Side-chain preferences of a minibinder against a bacterial DUF1579 domain-containing protein

A tryptophan, flanked by a tyrosine and a proline, distinguished the binding site on the target, a bacterial DUF1579 domain-containing protein. The site extended across several strands and their adjoining loops, and a 74-residue minibinder faced it mainly with two helices.

Target sequence: MTKNENTSSMHMSRPQPDPALSRLEKLVGTWELKGRTLNSKEDNISGWSTFEWLPGEFFLQIRGEITFKGVRSQSVEIISYDPTSQAFPSNVYSDMSGNVLPYEWDVQGNIVTHWTKGAKYTGTLSEDGNTLDGGWRPDEGAEVTDGAAYDATMTRVQDRK

Starting binder sequence: GLRVEIRAPDASDHEFRQIRRRLEDALDHFARYAEAEGADPDGPRQTADDINALAFMLARDFMATIVVRVVREQ

This is the structural model for those sequences.
């Protein structure tokens, strides 16, 4: 039997994600998107998105696609948590520009908001968590034309089959 | 035909050219789509609405104010 005095008594705890990130859990999964511009009587926006934790669960990745009347845009988004602001900043990487696009999220109960300069999405999760119903609107006072806004509803795709 | 007038005062010259290219390509696309659906008298107006919506979407991709107006070249 050997007493090994070379064994360090120093213990390093693994970093853990901030508990606030658990508020994003209700978004995890794959969603089908349908929507319409406010001047349309028919859906003219379609798409999908997948919300998935990255290894370590410090970051939530969103991969998605939106198509508006044949104009397709694909993107990746990475959401994190900032304990100073108690908000969820994110970066969007879109195939429409080469910019790194800063967004922010907030999730309070069933109310989901995210925004960037000039525009805000506000949506409400259904009680069963399977539908997020909302829309994008320009910021108050923005110089935009009528009909620029759109509604978008995400519906959870069943992935247990 | 139709053309688009574009204002994006906080976009760089490079970004403005990208914005313009995307909106002009989309104008052609939407106009052809409307014509293919049978010469709808409201087709040019629907094209204008669609361009305005796309400009709103692009404003987020470029972090820019984008204001557009679709006008007839006549």
């Amino acid at each position: 039997m050997t007493k090994n005095e070379n064994t360090s008594s120093m213990h390093m705890s693994r970093p853990q994600p901030d508990p606030a990130l658990s508020r994003l859990e209700k978004l995890v999964g794959t969603w089908e998107l349908k929507g319409r511009t406010l001047n349309s009587k028919e859906d003219n926006i379609s798409g999908w998105s997948t919300f998935e934790w990255l290894p370590g669960e410090f970051f939530l990745q969103i991969r998605g696609e939106i198509t508006f009347k044949g104009v397709r845009s694909q993107s990746v988004e990475i959401i994190s948590y900032d304990p100073t602001s108690q908000a969820f900043p994110s970066n969007v990487y879109s195939d429409m520009s080469g910019n790194v696009l800063p967004y922010e999220w907030d999730v309070q109960g069933n109310i989901v908001t995210h925004w960037t300069k000039g525009a805000k999405y506000t949506g409400t999760l259904s009680e069963d968590g399977n539908t997020l119903d909302g829309g994008w609107r320009p910021d108050e006072g923005a110089e935009v034309t009528d009909g620029a806004a759109y509604d978008a509803t995400m519906t959870r795709v069943q992935d247990r089959k | 035909g139709l053309r688009v007038e574009i204002r994006a005062p906080d976009a760089s010259d490079h970004e403005f050219r990208q914005i313009r290219r995307r909106l002009e390509d989309a104008l052609d696309h939407f106009a052809r789509y409307a014509e293919a659906e049978g010469a709808d008298p409201d087709g040019p107006r629907q094209t204008a609405d669609d361009i305005n919506a796309l400009a709103f979407m692009l404003a987020r991709d470029f972090m820019a104010t984008i204001v557009v107006r679709v006008v007839r070249e006549q």

All structures and substitution effects described here came from computation, and none was measured experimentally.

Round 1 made the substitution E15D in the binder's first helix, where the glutamate formed a hydrogen bond with target N99. The change was predicted to be beneficial and was carried forward. The aspartate kept that bond, and binder F62 gained contact with target M96. The shorter side chain may have held the same partner with less flexibility.

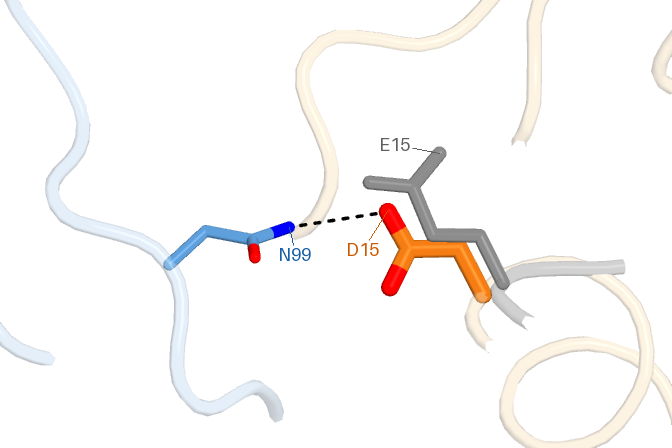
E15D beside target N99, with the old side chain in gray, the new one in orange and target residues in blue. Each close-up shows one of several predicted models, with close polar atoms joined by dashes; the text goes by what most predictions agree on, which may be fewer bonds.

In round 2, F30L replaced a first-helix phenylalanine that lay against target F68, K69 and V71. The variant scored far below the best design so far. Leucine reached only K69, and although binder H29 and L54 picked up contacts with target V71, these apparently could not replace the broad aromatic ring.

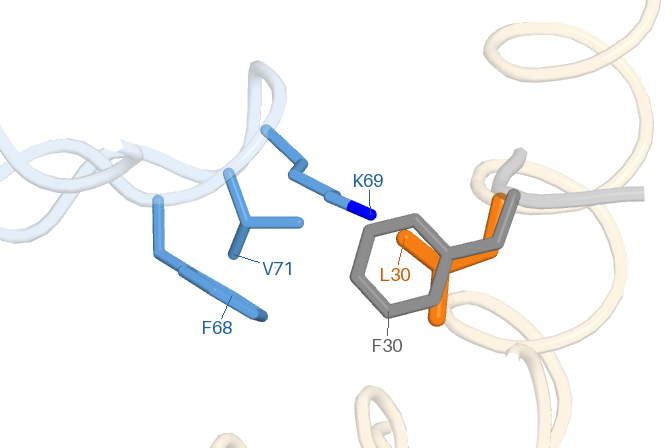
F30L with target F68, K69 and V71.

Round 3 returned to the hydrogen-bond partner of target N99 with D15L. This was predicted to diminish binding greatly. Leucine only grazed N99, and binder D61 lost its hydrogen bond to target S94. Since both glutamate and aspartate had bonded to N99, the position probably called for a hydrogen-bond acceptor.

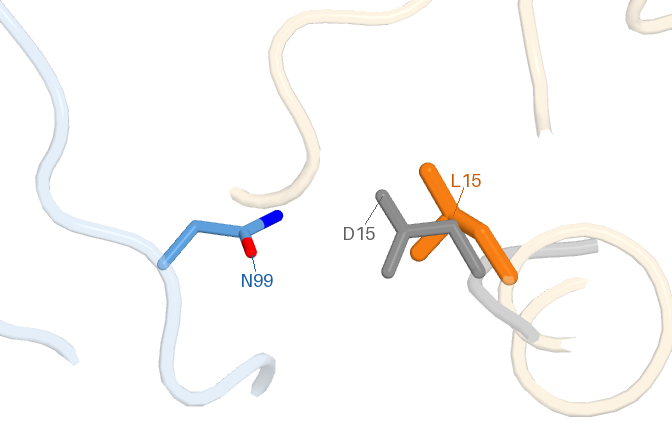
D15L next to target N99.

Round 4 combined D10Y, in a loop, with D50W, in the second helix. Binder D10 had formed a salt bridge with target K117, while D50 had formed one with target K69 and also touched F68. The pair was predicted to be strongly deleterious. The tyrosine found no stable partner, and the tryptophan lay against F68 and K69 without pairing charges. Losing two salt bridges was the likely cause, though their shares could not be separated.

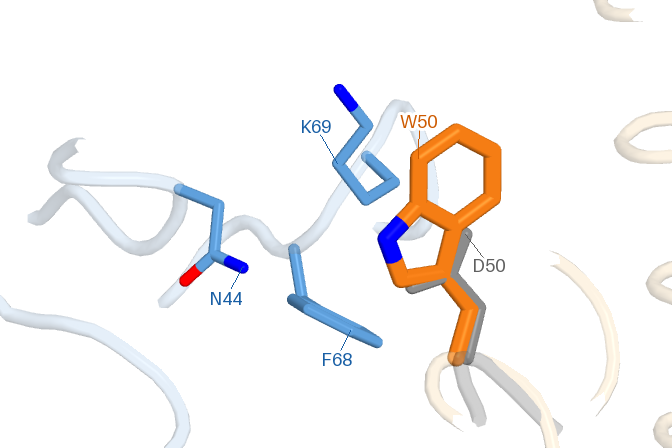
D50W among target N44, F68 and K69.

Round 5 introduced N52Q and D61M in the second helix and M63G in the following loop. On the target, T145 had contacted binder N52; S94, M96 and S97 had engaged D61; and L101, P102 and K117 had met M63. The set was predicted to be roughly neutral and was not kept. Q52 still touched T145, M61 traded the S94 hydrogen bond for contact with target S73, and G63 made little contact. The binder backbone gained hydrogen bonds to target Y103 and N99, perhaps offsetting those lost by binder R22 and H29.

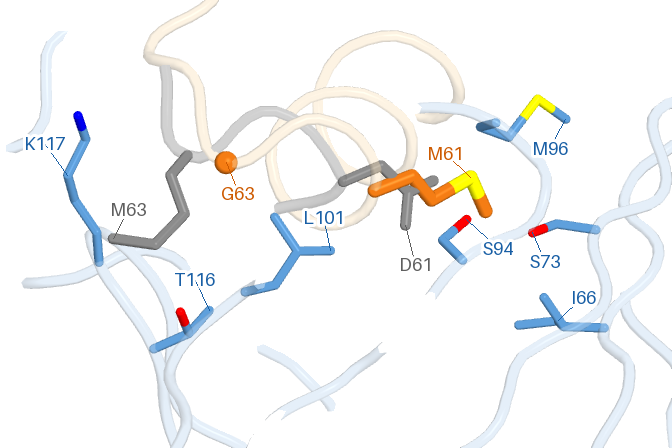
D61M and M63G with target residues including S73, S94, M96, L101 and K117.

Round 6 paired H29D with R60H. In the first helix, H29 had bonded to the backbone of target K69; in the second, R60 had rested against target T116, A119, W136 and Y150, with a hydrogen bond to the last. The variant scored far below the best design so far and could not be placed reliably on the target. Without trustworthy contacts, neither substitution could be singled out.

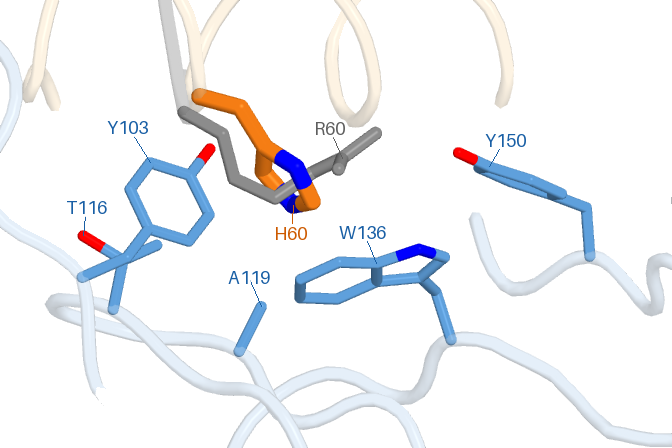
R60H with target Y103, T116, A119, W136 and Y150.

In round 7, R60V removed the same arginine, alongside F62Q at the end of the second helix and T65E in the next loop. F62 had contacted target M96 and S97, whereas T65 had only brushed target E143. Binding was predicted to be much weaker. V60 made no persistent contact, and Q62 and E65 both engaged target K117, which lost its salt bridge to binder D10. The new polar residues may have competed for a lysine that was already paired.

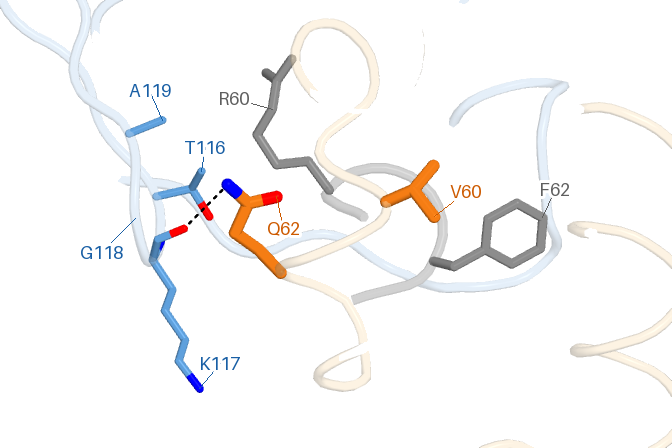
F62Q and R60V near target T116, K117 and A119, with the old binder overlaid on the new pose.

Round 8 tested R60H with A53L, which enlarged a second-helix alanine lying against target T37 and F68. Together they were predicted to diminish binding sharply. Leucine additionally reached target I45 and Y150, but histidine retained only T116, and binder F56 lost contact with target W136. Poorer packing around the tryptophan was a plausible cause, arising from either substitution or both.

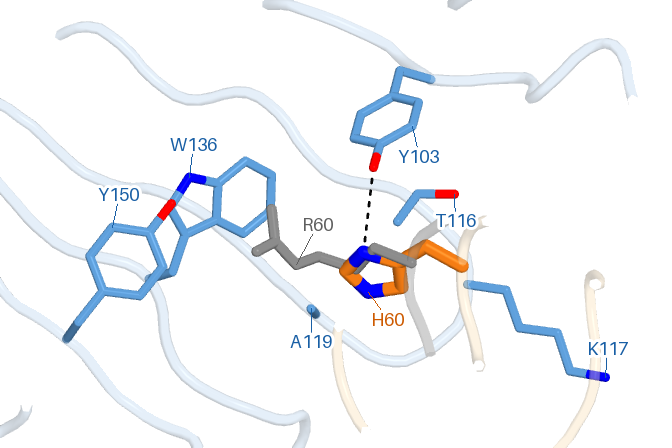
R60H among target residues including T116, K117, W136 and Y150.

Round 9 comprised R7V in the first strand and D50L and L58V in the second helix. R7 and D50 had formed salt bridges with target E143 and K69, respectively, and L58 had scarcely reached target M96. The combination was predicted to be highly deleterious, and no dependable binding arrangement emerged. The removal of two charge pairs may have contributed.

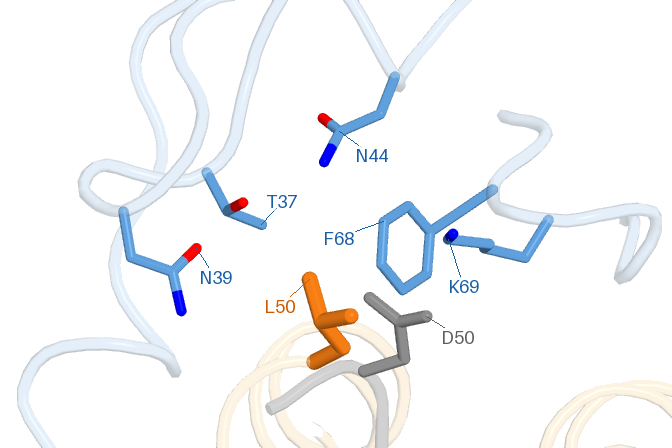
D50L with target T37, N39, N44, F68 and K69.

Round 10 altered three binder aspartates through D10E, D50A and D61E. The first two had paired with target K117 and K69, and the third had bonded to target S94 and S97 while touching M96. This variant scored well below the best design so far, and its position on the target was uncertain. Only D50A removed a charge, but the two longer acids might also have fitted poorly.

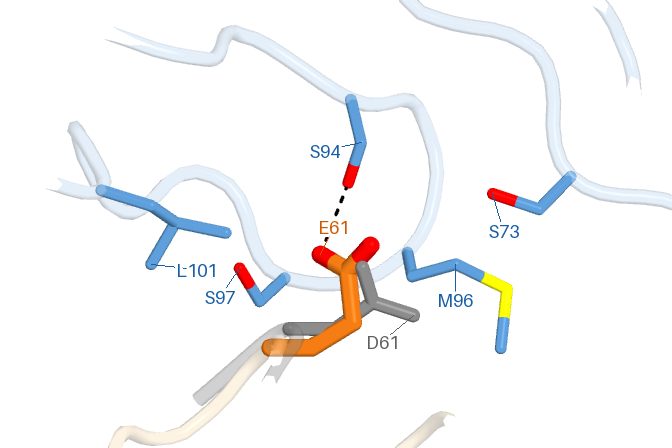
D61E with target S73, S94, M96, S97 and L101.

In round 11, R22L, D50Y and F56A were made together. R22, in the first helix, had contacted target M96 and bonded to its backbone, and D50 had paired with target K69. F56, in the second helix, had nestled among target A119, W136, R137, P138, A148, A149 and Y150. The design was predicted to bind far more weakly, and the complex could not be modelled with confidence. Removing so enclosed a ring was probably costly, although its effect was not isolated.

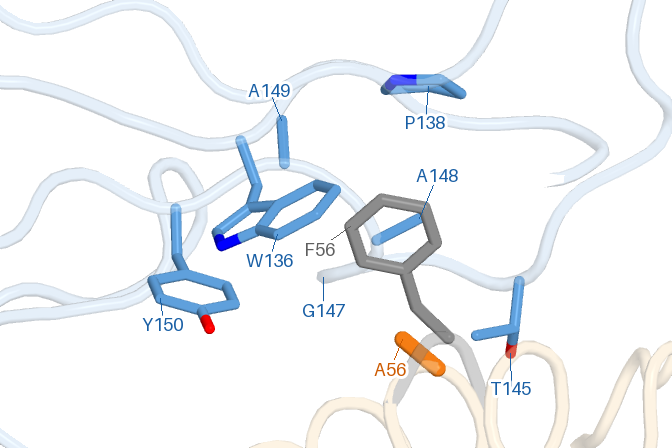
F56A amid target residues including W136, P138, A148 and Y150.

Round 12 examined D50Y alone, replacing the aspartate beside target F68 and K69. It was predicted to be strongly deleterious. The binder shifted, the tyrosine settled against target G70 and V71, and binder D10 and D15 lost their links to target K117 and N99. Every uncharged replacement of D50 had accompanied a large decline, suggesting that its salt bridge helped hold the binder in register.

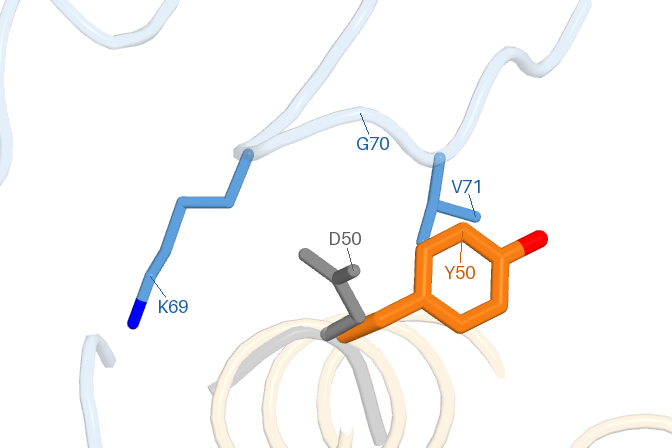
D50Y near target K69, G70 and V71, with the old binder overlaid on the new pose.

Round 13 made A26I at a first-helix position that only skimmed target V71. The variant scored far below the best design so far and yielded no reliable model of the complex. The contacts therefore offered no explanation, though a bulky, branched side chain may have lacked room there.

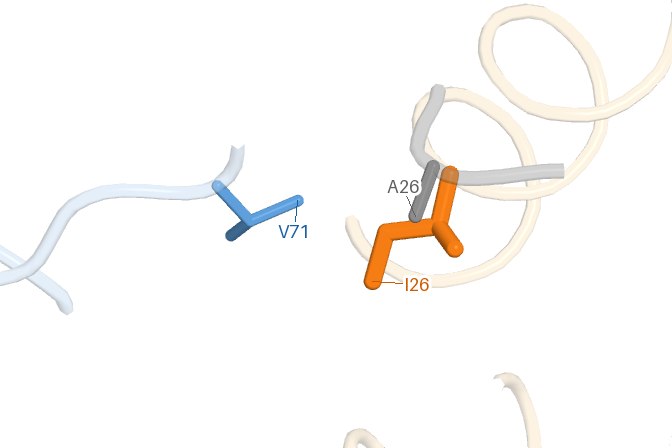
A26I opposite target V71.

Round 14 combined R60L with M63G, replacing the arginine that spanned target T116, A119, W136 and Y150 and the methionine beside target L101, P102 and K117. The pair was predicted to boost binding and gave the new best design so far. Leucine kept the W136 contact, while glycine hardly reached L101. The backbones of binder L60 and F62 bonded to target Y103 and N99, and binder D61 bonded to target S73. Both backbone bonds had also appeared with M63G in round 5, so glycine may have let this segment settle closer, although it was never tested alone.

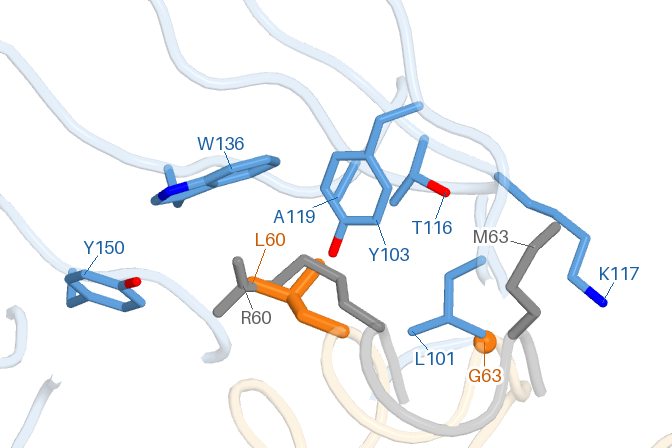
R60L and M63G with target residues including L101, Y103, K117 and W136.

Round 15 added D28P and Y33L in the first helix, where neither original residue had a lasting target contact, and L60R, at the leucine adjoining target W136 and Y103. This design was predicted to bind more tightly, and all three substitutions were retained. Arginine recovered its former contacts, including the hydrogen bond to target Y150, while keeping the backbone bond to Y103. L33 met target K69, binder D49 bonded to target N39, and P28 had no steady partner. The restored arginine and the added leucine contact could each have helped; the contacts suggested no role for proline.

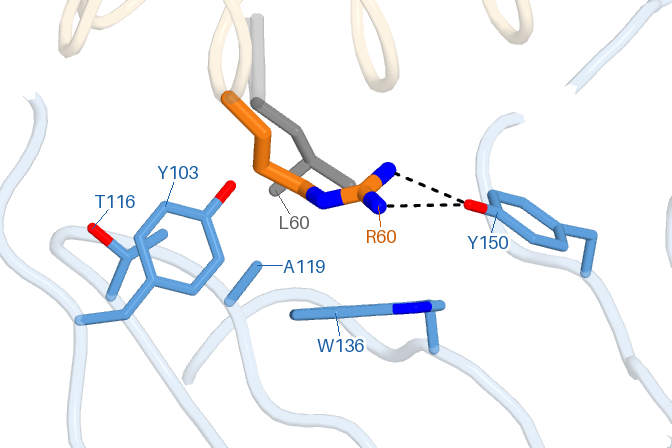
L60R with target Y103, T116, A119, W136 and Y150.

Round 16 introduced A53Q, at the alanine touching target F68, and F56V, at the ring lodged beside target W136, P138 and Y150. The substitutions were predicted to diminish binding severely and were discarded. Glutamine reached target T37, F68, G147 and A148, but valine touched only A148, and binder M57 lost contact with target I45 and Y150. Valine was probably too small for the pocket, though glutamine may also have displaced the helix.

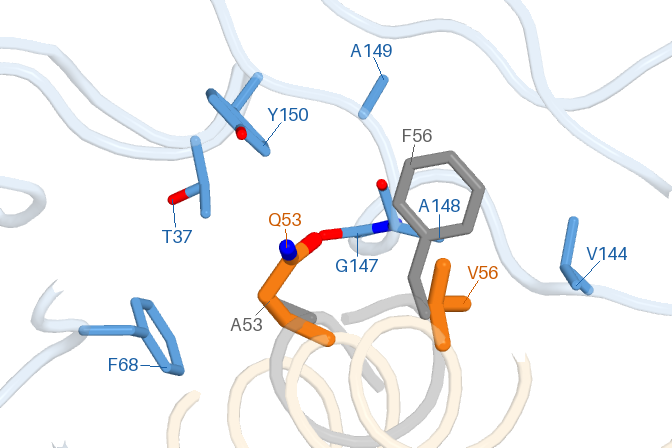
F56V and A53Q with target residues including T37, F68, A148 and Y150.

The best design overall was that of round 15, which scored far above the starting binder and had a confidently modelled interface. It differed from the start by E15D, D28P, Y33L and M63G.

Final binder sequence: GLRVEIRAPDASDHDFRQIRRRLEDALPHFARLAEAEGADPDGPRQTADDINALAFMLARDFGATIVVRVVREQ

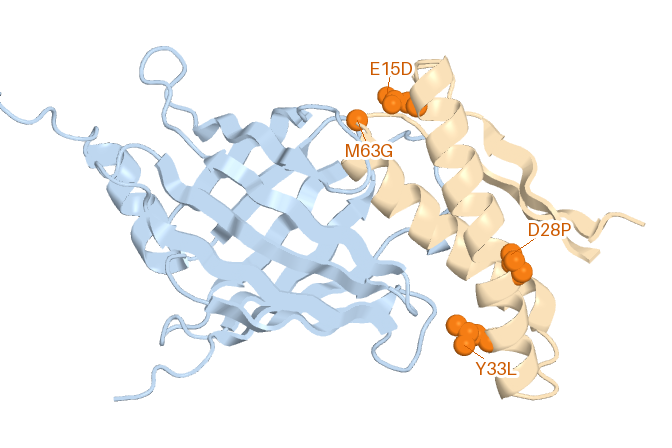
The final complex, with the target in pale blue, the binder in pale orange and side chains that differ from the start as orange spheres.

Taken together, the predictions favored a binder whose second helix placed an aromatic ring, F56, against target W136, P138 and Y150, with M57 and the first helix's F30 covering the patch around target F68. Around this core they favored short acids: D50 paired with target K69, D15 bonded to target N99 and, on less direct evidence, D10 paired with target K117. At binder position 60, arginine made the fullest contacts, although leucine was tolerated alongside glycine at 63; histidine and valine appeared only in much poorer designs. That glycine and a leucine at 33 belonged to favorable combinations, without individual proof of benefit. The clearest changes to avoid were leucine at binder positions 15 and 30, isoleucine at 26 and loss of the acid at 50. Combined substitutions also argued, more tentatively, against shrinking F56 or enlarging A53.